Client: The site has a single aromatic residue, a tyrosine on a strand flanked by helices. It belongs to a response regulator receiver domain-containing protein from Leeuwenhoekiella, and the binder is a nanobody.

Target: MQGEVLIVDDDKTICLIHKYLLKTVHNIEPRFYTCAGDALKCIADSPNSSKYIIYLDINMPVLNGWDFLERLYQFKNKDRFSVILVTSSIDAVDKSKAKDYDLVQGYIEKPLNKPKISTLDQMIGNFS

Starting nanobody: EVQLVESGGGLVQAGGSLRLSCVASGITFSIDTLAWYRQPPGNERDWVATIRRYSTEYADSVKGRFTVSRDNAKNTLYLQMNSLEPEDTATYYCWDPFEFIWGQGTLVTVSS

Modelled complex:
């Protein structure tokens, strides 16, 4: 089973744009969730052995990106999660905080583009 | 602002060794993860190795020959390259996935 590519961002337009870009780089059809809770439920309800690459927005209502990350650490075999934060924040504090999470592989300022995705994809050693 | 500077490249014969350095400056919060990439002449950049806070990872083509390490006191990343082959000829870059910045590169030429 190859991996899953998830987009978690409360802005549906951003989700659609990023889904299109990620489809051109990954060999997996990306899925998106505009609600962090729905993404967590999907992960919980589909416990297969595939790896997840999660493109995660920080600033979301109800459950923000940091809350989402904390919830990921509660799953078994959390090593299967690779998170890329995708956000409008350029705050050094947010970048430093991101490094406290071993699951976070990178921090990308919106918008995504192919070079940013491709460079990280190589490093993650992912789902090709 | 954040800056990465590679050094240590040069000409070496096949079977030889080199150690590359990448010095990070201007970083106050985010030096835990850095990666090495290389660009062979006329080709795209390829991932080589990553160091994280608690782990290291290597591309299959360099496993067993290259070792990445870090000196946090000096904000310096190292790439020890042993048993070099002509295929290792490339410009080597370090890269910060959190600042999304590259160094200027250092050229390694491996002659047969």
């Amino acid at each position: 089973m190859q991996g899953e590519v998830l987009i978690v961002d409360d802005d549906k337009t951003i989700c659609l744009i990023h889904k299109y870009l990620l489809k051109t780089v990954h060999n997996i059809e990306p899925r998106f969730y505009t609600c962090a809770g729905d993404a967590l439920k999907c992960i919980a309800d589909s416990p297969n052995s595939s790896k997840y690459i999660i493109y995660l927005d920080i600033n979301m209502p109800v459950l923000n990106g940091w809350d989402f990350l904390e919830r990921l650490y509660q799953f078994k075999n959390k090593d299967r999660f690779s998170v890329i934060l995708v956000t409008s924040s350029i705050d050094a504090v947010d970048k430093s905080k991101a490094k406290d999470y071993d699951l976070v592989q990178g921090y990308i300022e919106k918008p995504l583009n192919k070079p940013k995705i491709s460079t990280l994809d190589q490093m993650i050693g992912n789902f090709s | 602002e954040v800056q990465l500077v590679e050094s240590g490249g040069g000409l070496v014969q096949a079977g030889g060794s080199l150690r590359l350095s990448c010095v990070a400056s201007g970083i106050t919060f985010s030096i835990d993860t850095l990666a090495w990439y290389r660009q062979p002449p006329g080709n795209e950049r390829d991932w080589v190795a990553t160091i994280r806070r608690y782990s290291t990872e290597y591309a299959d083509s360099v496993k067993g020959r290259f070792t990445v390490s870090r000196d946090n006191a000096k904000n310096t990343l190292y790439l020890q390259m042993n048993s070099l082959e002509p295929e290792d000829t490339a410009t080597y870059y370090c890269w910060d996935p959190f600042e999304f910045i590259w160094g200027q590169g250092t050229l390694v030429t491996v002659s047969s």

Consultant: That is target Tyr107, whose backbone hydrogen-bonds to the binder's CDR3. Framework residues cover the target helix bearing Thr119 and Met123, while CDR2 approaches Asp100 and Gln105. Numbering is sequential, without an antibody scheme. All structures and binding effects here are computed, and only experiments could confirm them.

Client: What does R52L+R53K+E57K do in CDR2? Arg52 hydrogen-bonds to target Gln105, Arg53 binds the Lys99 backbone and Asp100, and Glu57 grazes Met123.

Consultant: Predicted affinity rises sharply, and this design becomes the parent. Leu52 packs on target Asp102, Lys53 keeps the Asp100 salt bridge, and Lys57 takes over the Gln105 bond. The backbone of binder residues 53 to 55 now hydrogen-bonds to Asp102. That network probably helps, though no single substitution can be credited.

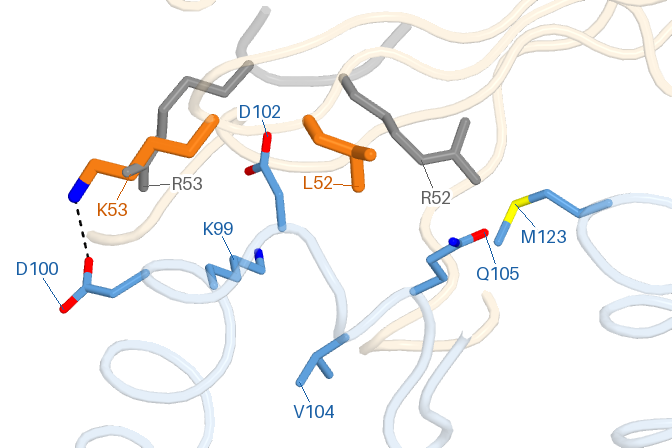
R53K and R52L near target Asp100, Asp102 and Gln105, with old side chains gray, new ones orange and target residues blue. The close-ups each come from a single predicted structure, whose polar contacts are dashed; the discussion ignores those that don't recur across predictions.

Client: And K53Y? Lys53 pairs with target Asp100 and bonds to Asp102 through its backbone.

Consultant: It scores far below the parent. Tyrosine reaches the Asp100 backbone and packs on Asp102, but the salt bridge and the loop's backbone bonds to Asp102 disappear. This acidic patch seems to prefer a positive charge.

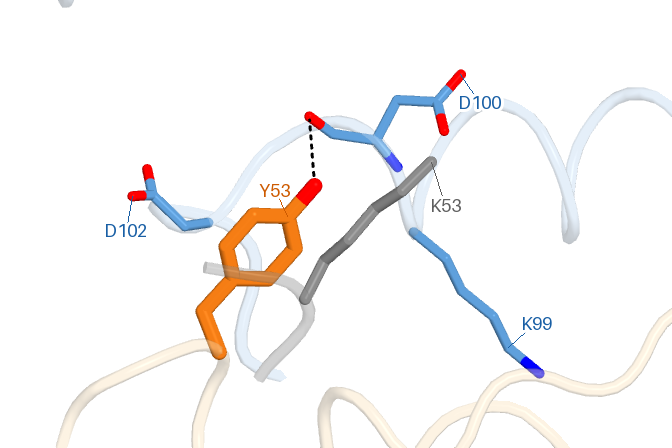
K53Y beside target Lys99, Asp100 and Asp102.

Client: In CDR3, Phe98 lies against target Ala98, Lys99, Val104, Gly106 and Tyr107. How does F98M fare?

Consultant: Predicted affinity falls. Methionine touches the same residues, although binder Tyr37 loses its packing on target Gln122. A flexible chain may fill this hollow less well than a flat ring.

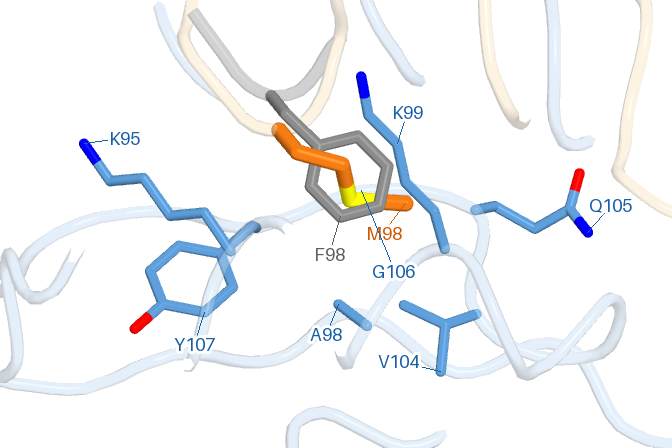
F98M among target Ala98, Lys99, Val104 and Tyr107.

Client: What about F98R, in the same hollow?

Consultant: It is predicted to be very damaging, and no reliable binding pose emerges. Burying a positive charge in a largely nonpolar pocket beside target Lys99 is probably costly.

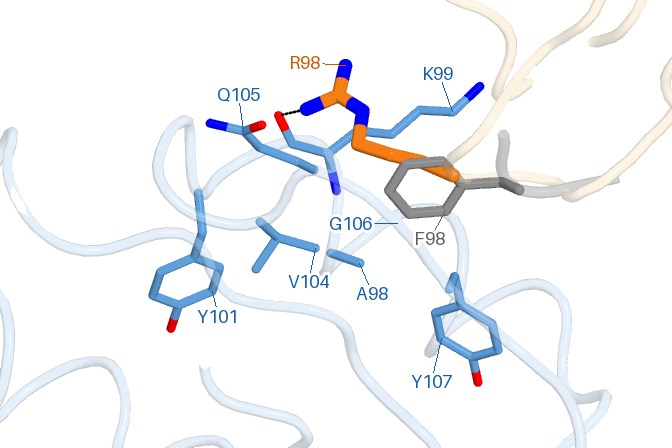
F98R with target Lys99, Val104 and Tyr107.

Client: Take F29W+T33D+L52N. In CDR1, Phe29 has no stable contact and Thr33 grazes target Lys99, while CDR2's Leu52 rests on Asp102.

Consultant: The design scores well below the parent. Trp29 packs on target Lys99 and Asp33 only brushes it, while Asn52 finds no lasting partner. Binder residues 53 and 54 lose their backbone bonds to Asp102, a plausible cause, but the substitutions are confounded.

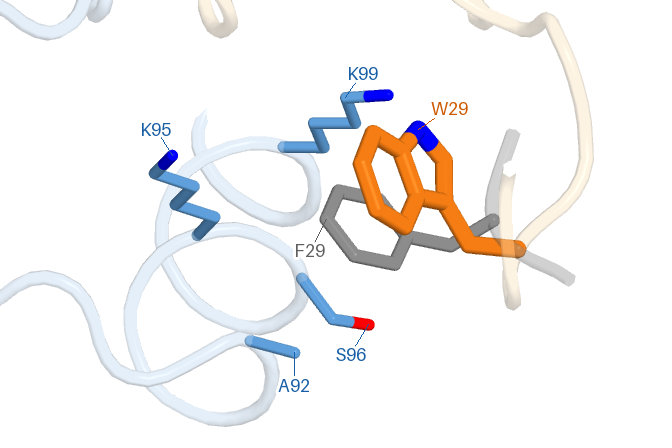
F29W near target Lys95, Ser96 and Lys99.

Client: And F29R+F98G+F100L? Phe29 is free of the target, Phe98 fills its hollow, and CDR3's Phe100 covers target Ile108, Lys116 and Leu120.

Consultant: Predicted affinity falls steeply, with no dependable pose to inspect. Removing both CDR3 rings probably strips away much nonpolar packing, though Arg29 could contribute.

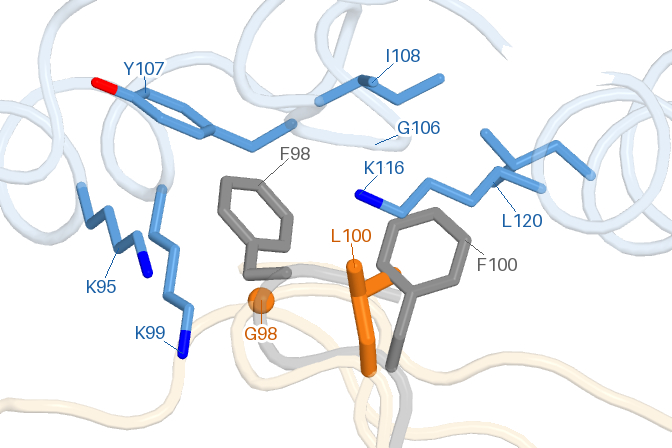
F98G and F100L, laid onto the parent's pose, with target Tyr107, Ile108 and Leu120.

Client: What does F100L do alone to that three-residue patch?

Consultant: It scores below the parent. Leucine retains target Lys116 but loses Ile108 and Leu120, apparently being too small to span them. A new contact from binder Phe29 to target Val93 does not compensate.

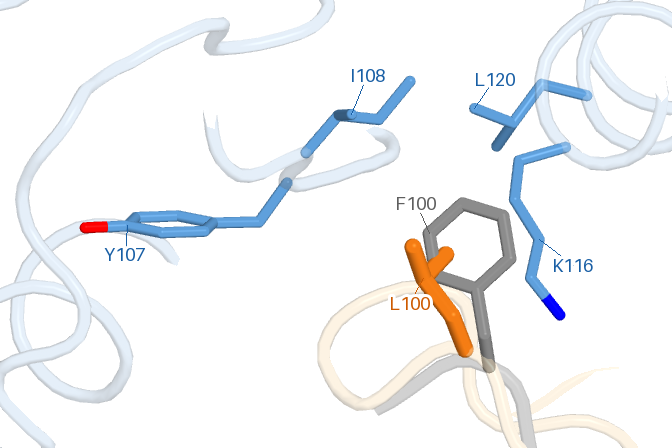
F100L facing target Ile108, Lys116 and Leu120.

Client: Back in CDR2, Lys57 hydrogen-bonds to target Gln105. What about K57Y?

Consultant: The substitution is predicted to be highly damaging. Tyrosine packs on target Phe127, as do binder Trp47 and Thr50, but the Gln105 bond is gone. That polar link may be worth more than the added packing.

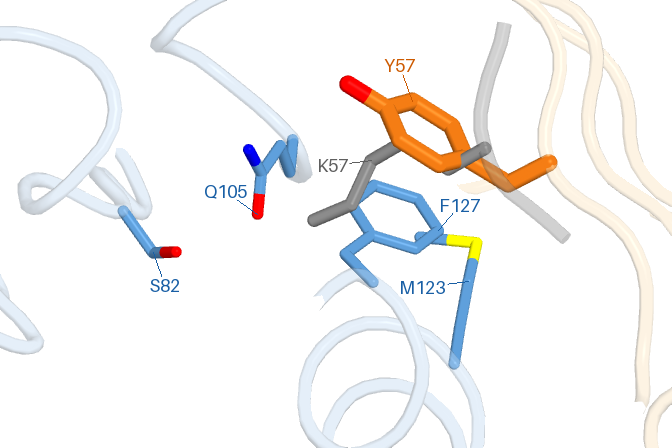
K57Y near target Gln105, Met123 and Phe127.

Client: How about A35E? Ala35, at the end of CDR1, only skims target Met123.

Consultant: Predicted affinity falls a long way. Glutamate hardly reaches target Gln105 and Asn126, while framework Tyr37 loses its hold on Thr119 and Trp47 its packing on Gln122. A larger, charged group probably disturbs the fit against this helix.

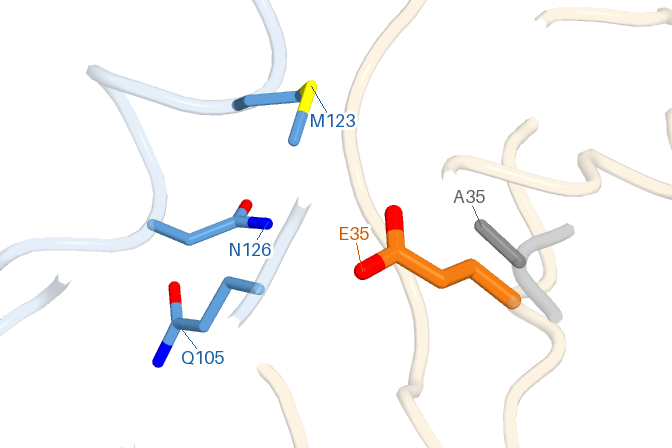
A35E with target Gln105, Met123 and Asn126.

Client: Ser55 in CDR2 hydrogen-bonds to target Asp102 through both backbone and side chain. And S55L?

Consultant: It scores below the parent. Leucine packs on Asp102 but makes neither bond, suggesting that a small hydroxyl suits this carboxylate better.

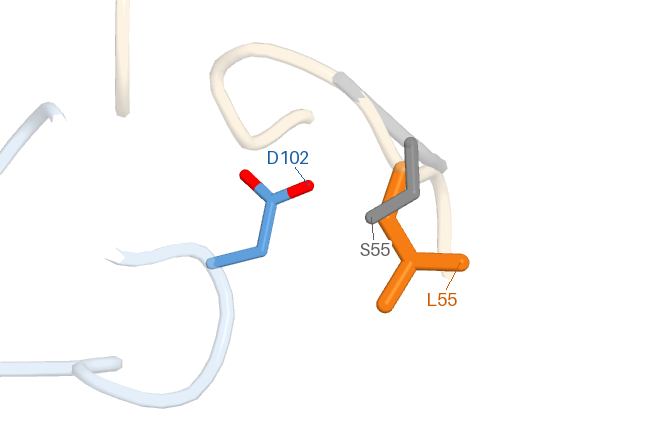
S55L beside target Asp102.

Client: What does L52N do by itself, replacing the leucine that rests on target Asp102?

Consultant: It is predicted to be severely damaging. Asparagine makes no persistent contact, and binder residues 53 to 55 lose their backbone bonds to Asp102. Leucine may hold the loop in place for them. This substitution could also suffice to explain the F29W+T33D+L52N result.

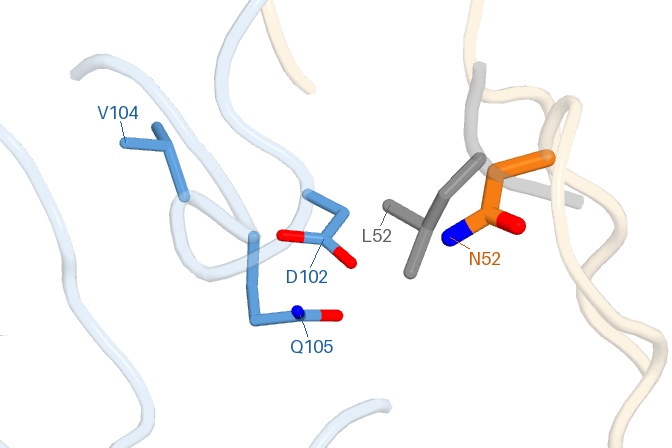
L52N near target Asp102, Val104 and Gln105.

Client: Pro97 in CDR3 pairs backbones with target Tyr107 and packs on Met123. What of P97H?

Consultant: The design scores far below the parent, and its placement is uncertain. Histidine may be too bulky here, and it lacks proline's restraint on the backbone.

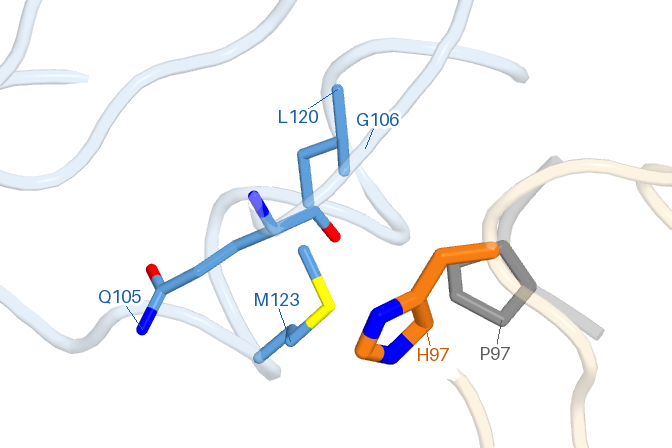
P97H with target Gly106, Leu120 and Met123.

Client: And P97A, at that same spot between strand and helix?

Consultant: Predicted affinity falls heavily. The bond to target Tyr107 survives, but Met123 packing goes. Binder Lys53 also loses Asp100 and Asp102, although binder Asp32 gains a salt bridge to Lys99. Since both larger and smaller replacements suffer, proline's shape and rigidity probably matter.

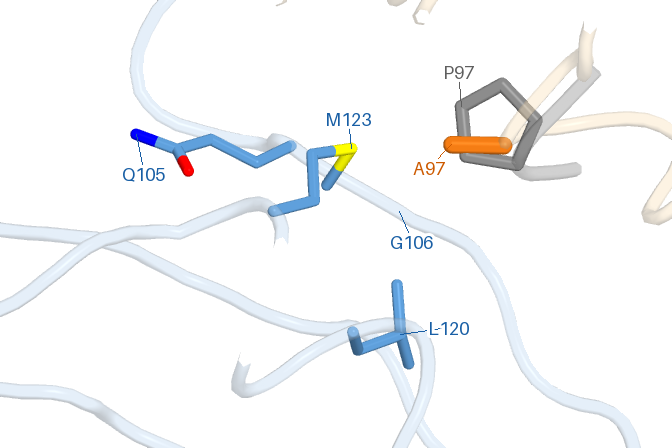
P97A with target Gly106, Leu120 and Met123.

Client: Consider F29M+K57T+E99Q. Phe29 has no regular partner, Lys57 bonds to target Gln105, and CDR3's Glu99 forms a salt bridge with target Lys95.

Consultant: The combination is predicted to be very damaging and yields no trustworthy pose. Giving up the salt bridge and the long lysine together could explain that, but their shares are unknown.

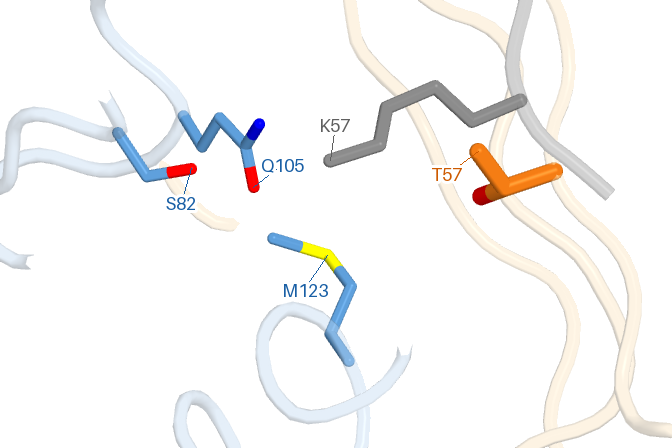
K57T near target Ser82, Gln105 and Met123.

Client: What about S30G+T33L+Y54L? Ser30 and Thr33 brush target Lys99, while CDR2's Tyr54 packs on Asp102 and bonds to it through the backbone.

Consultant: It scores far below the parent. Leu54 preserves both contacts, Leu33 reaches target Gln105, and Gly30 still skims Lys99. However, binder Asp32 leaves Lys99, and Leu52's packing and Ser55's backbone bond on Asp102 vanish. Both loops may have shifted, with no single cause identifiable.

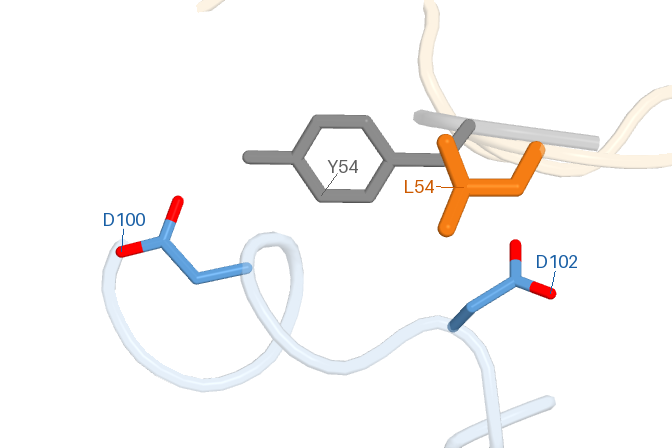
Y54L beside target Asp100 and Asp102.

Client: And L52R+Y54R+K57N? Leu52 and Tyr54 sit on target Asp102, and Lys57 bonds to Gln105.

Consultant: Predicted affinity falls. Arg52 picks up target Gln105, Arg54 forms a salt bridge with Asp102, and Asn57 has no steady partner. The new charge pair apparently cannot replace the hydrogen bonds to Asp102 lost at binder positions 53 to 55.

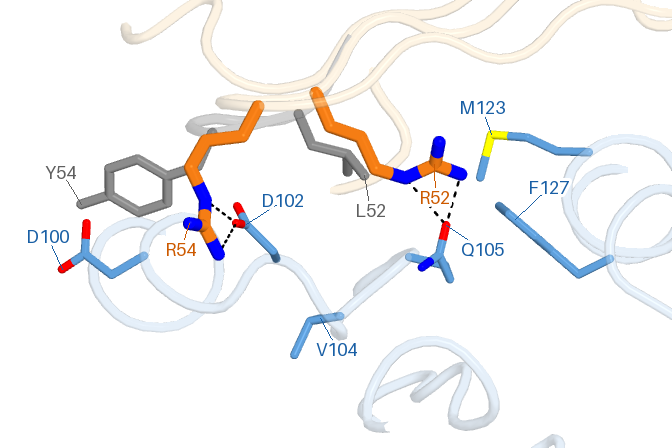
L52R and Y54R with target Asp100, Asp102 and Gln105.

Client: How does S30N fare? Ser30 in CDR1 makes only glancing contact with target Lys99.

Consultant: It is predicted to be advantageous and becomes the new parent. Asn30 packs on Lys99 and hydrogen-bonds to it through the backbone, and binder Thr33 now packs there too. The somewhat larger polar side chain seems to settle CDR1 around the lysine.

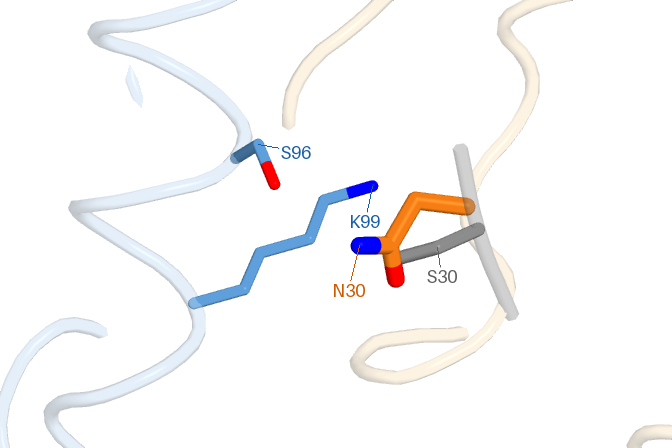
S30N near target Ser96 and Lys99.

Client: What about L52R+Y54R+F100G? Leu52 and Tyr54 contact target Asp102, and Phe100 spans Ile108, Lys116 and Leu120.

Consultant: The design scores far below its parent. Arg52 bonds to target Gln105 and the Asp102 backbone, and Arg54 pairs with Asp102. Gly100 holds nothing, and binder Asn30 and Thr33 leave Lys99. Losing the ring probably contributes, as F100L suggests, but the arginines may share the cost.

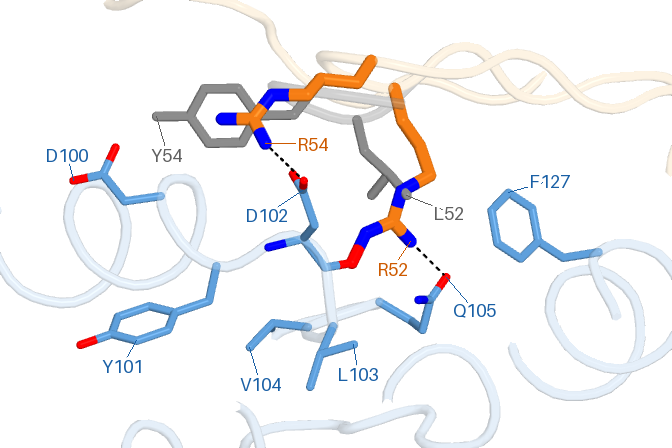
L52R and Y54R with target Asp102, Val104 and Gln105.

Client: Which design comes out best overall?

Consultant: The one carrying S30N+R52L+R53K+E57K. It scores far above the start, with a confidently predicted interface.

Its sequence: EVQLVESGGGLVQAGGSLRLSCVASGITFNIDTLAWYRQPPGNERDWVATILKYSTKYADSVKGRFTVSRDNAKNTLYLQMNSLEPEDTATYYCWDPFEFIWGQGTLVTVSS

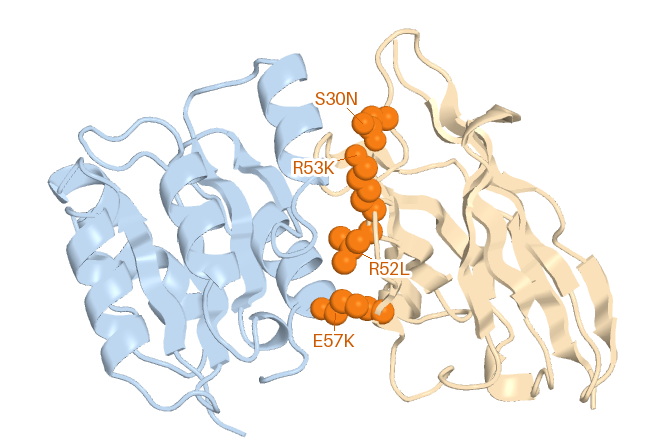
The final complex, with the target pale blue, the binder pale orange and side chains that differ from the start as orange spheres.

Client: So what does this target want from a binder?

Consultant: The predictions favor a CDR3 with proline at 97 against the target strand and phenylalanines at 98 and 100 on the nonpolar patches. In CDR2 they favor Leu52, Lys53 and Ser55 around target Asp100 and Asp102, with Lys57 reaching Gln105. In CDR1 they prefer Asn30 against target Lys99. The best design also keeps its Glu99 paired with target Lys95, and its Tyr37, Trp47 and Trp95 on the target helix, though none is varied alone.

They disfavor shrinking the CDR3 rings, replacing the proline, placing charge at binder positions 35 or 98, and trading CDR2's hydrogen bonds and salt bridge for bulkier packing.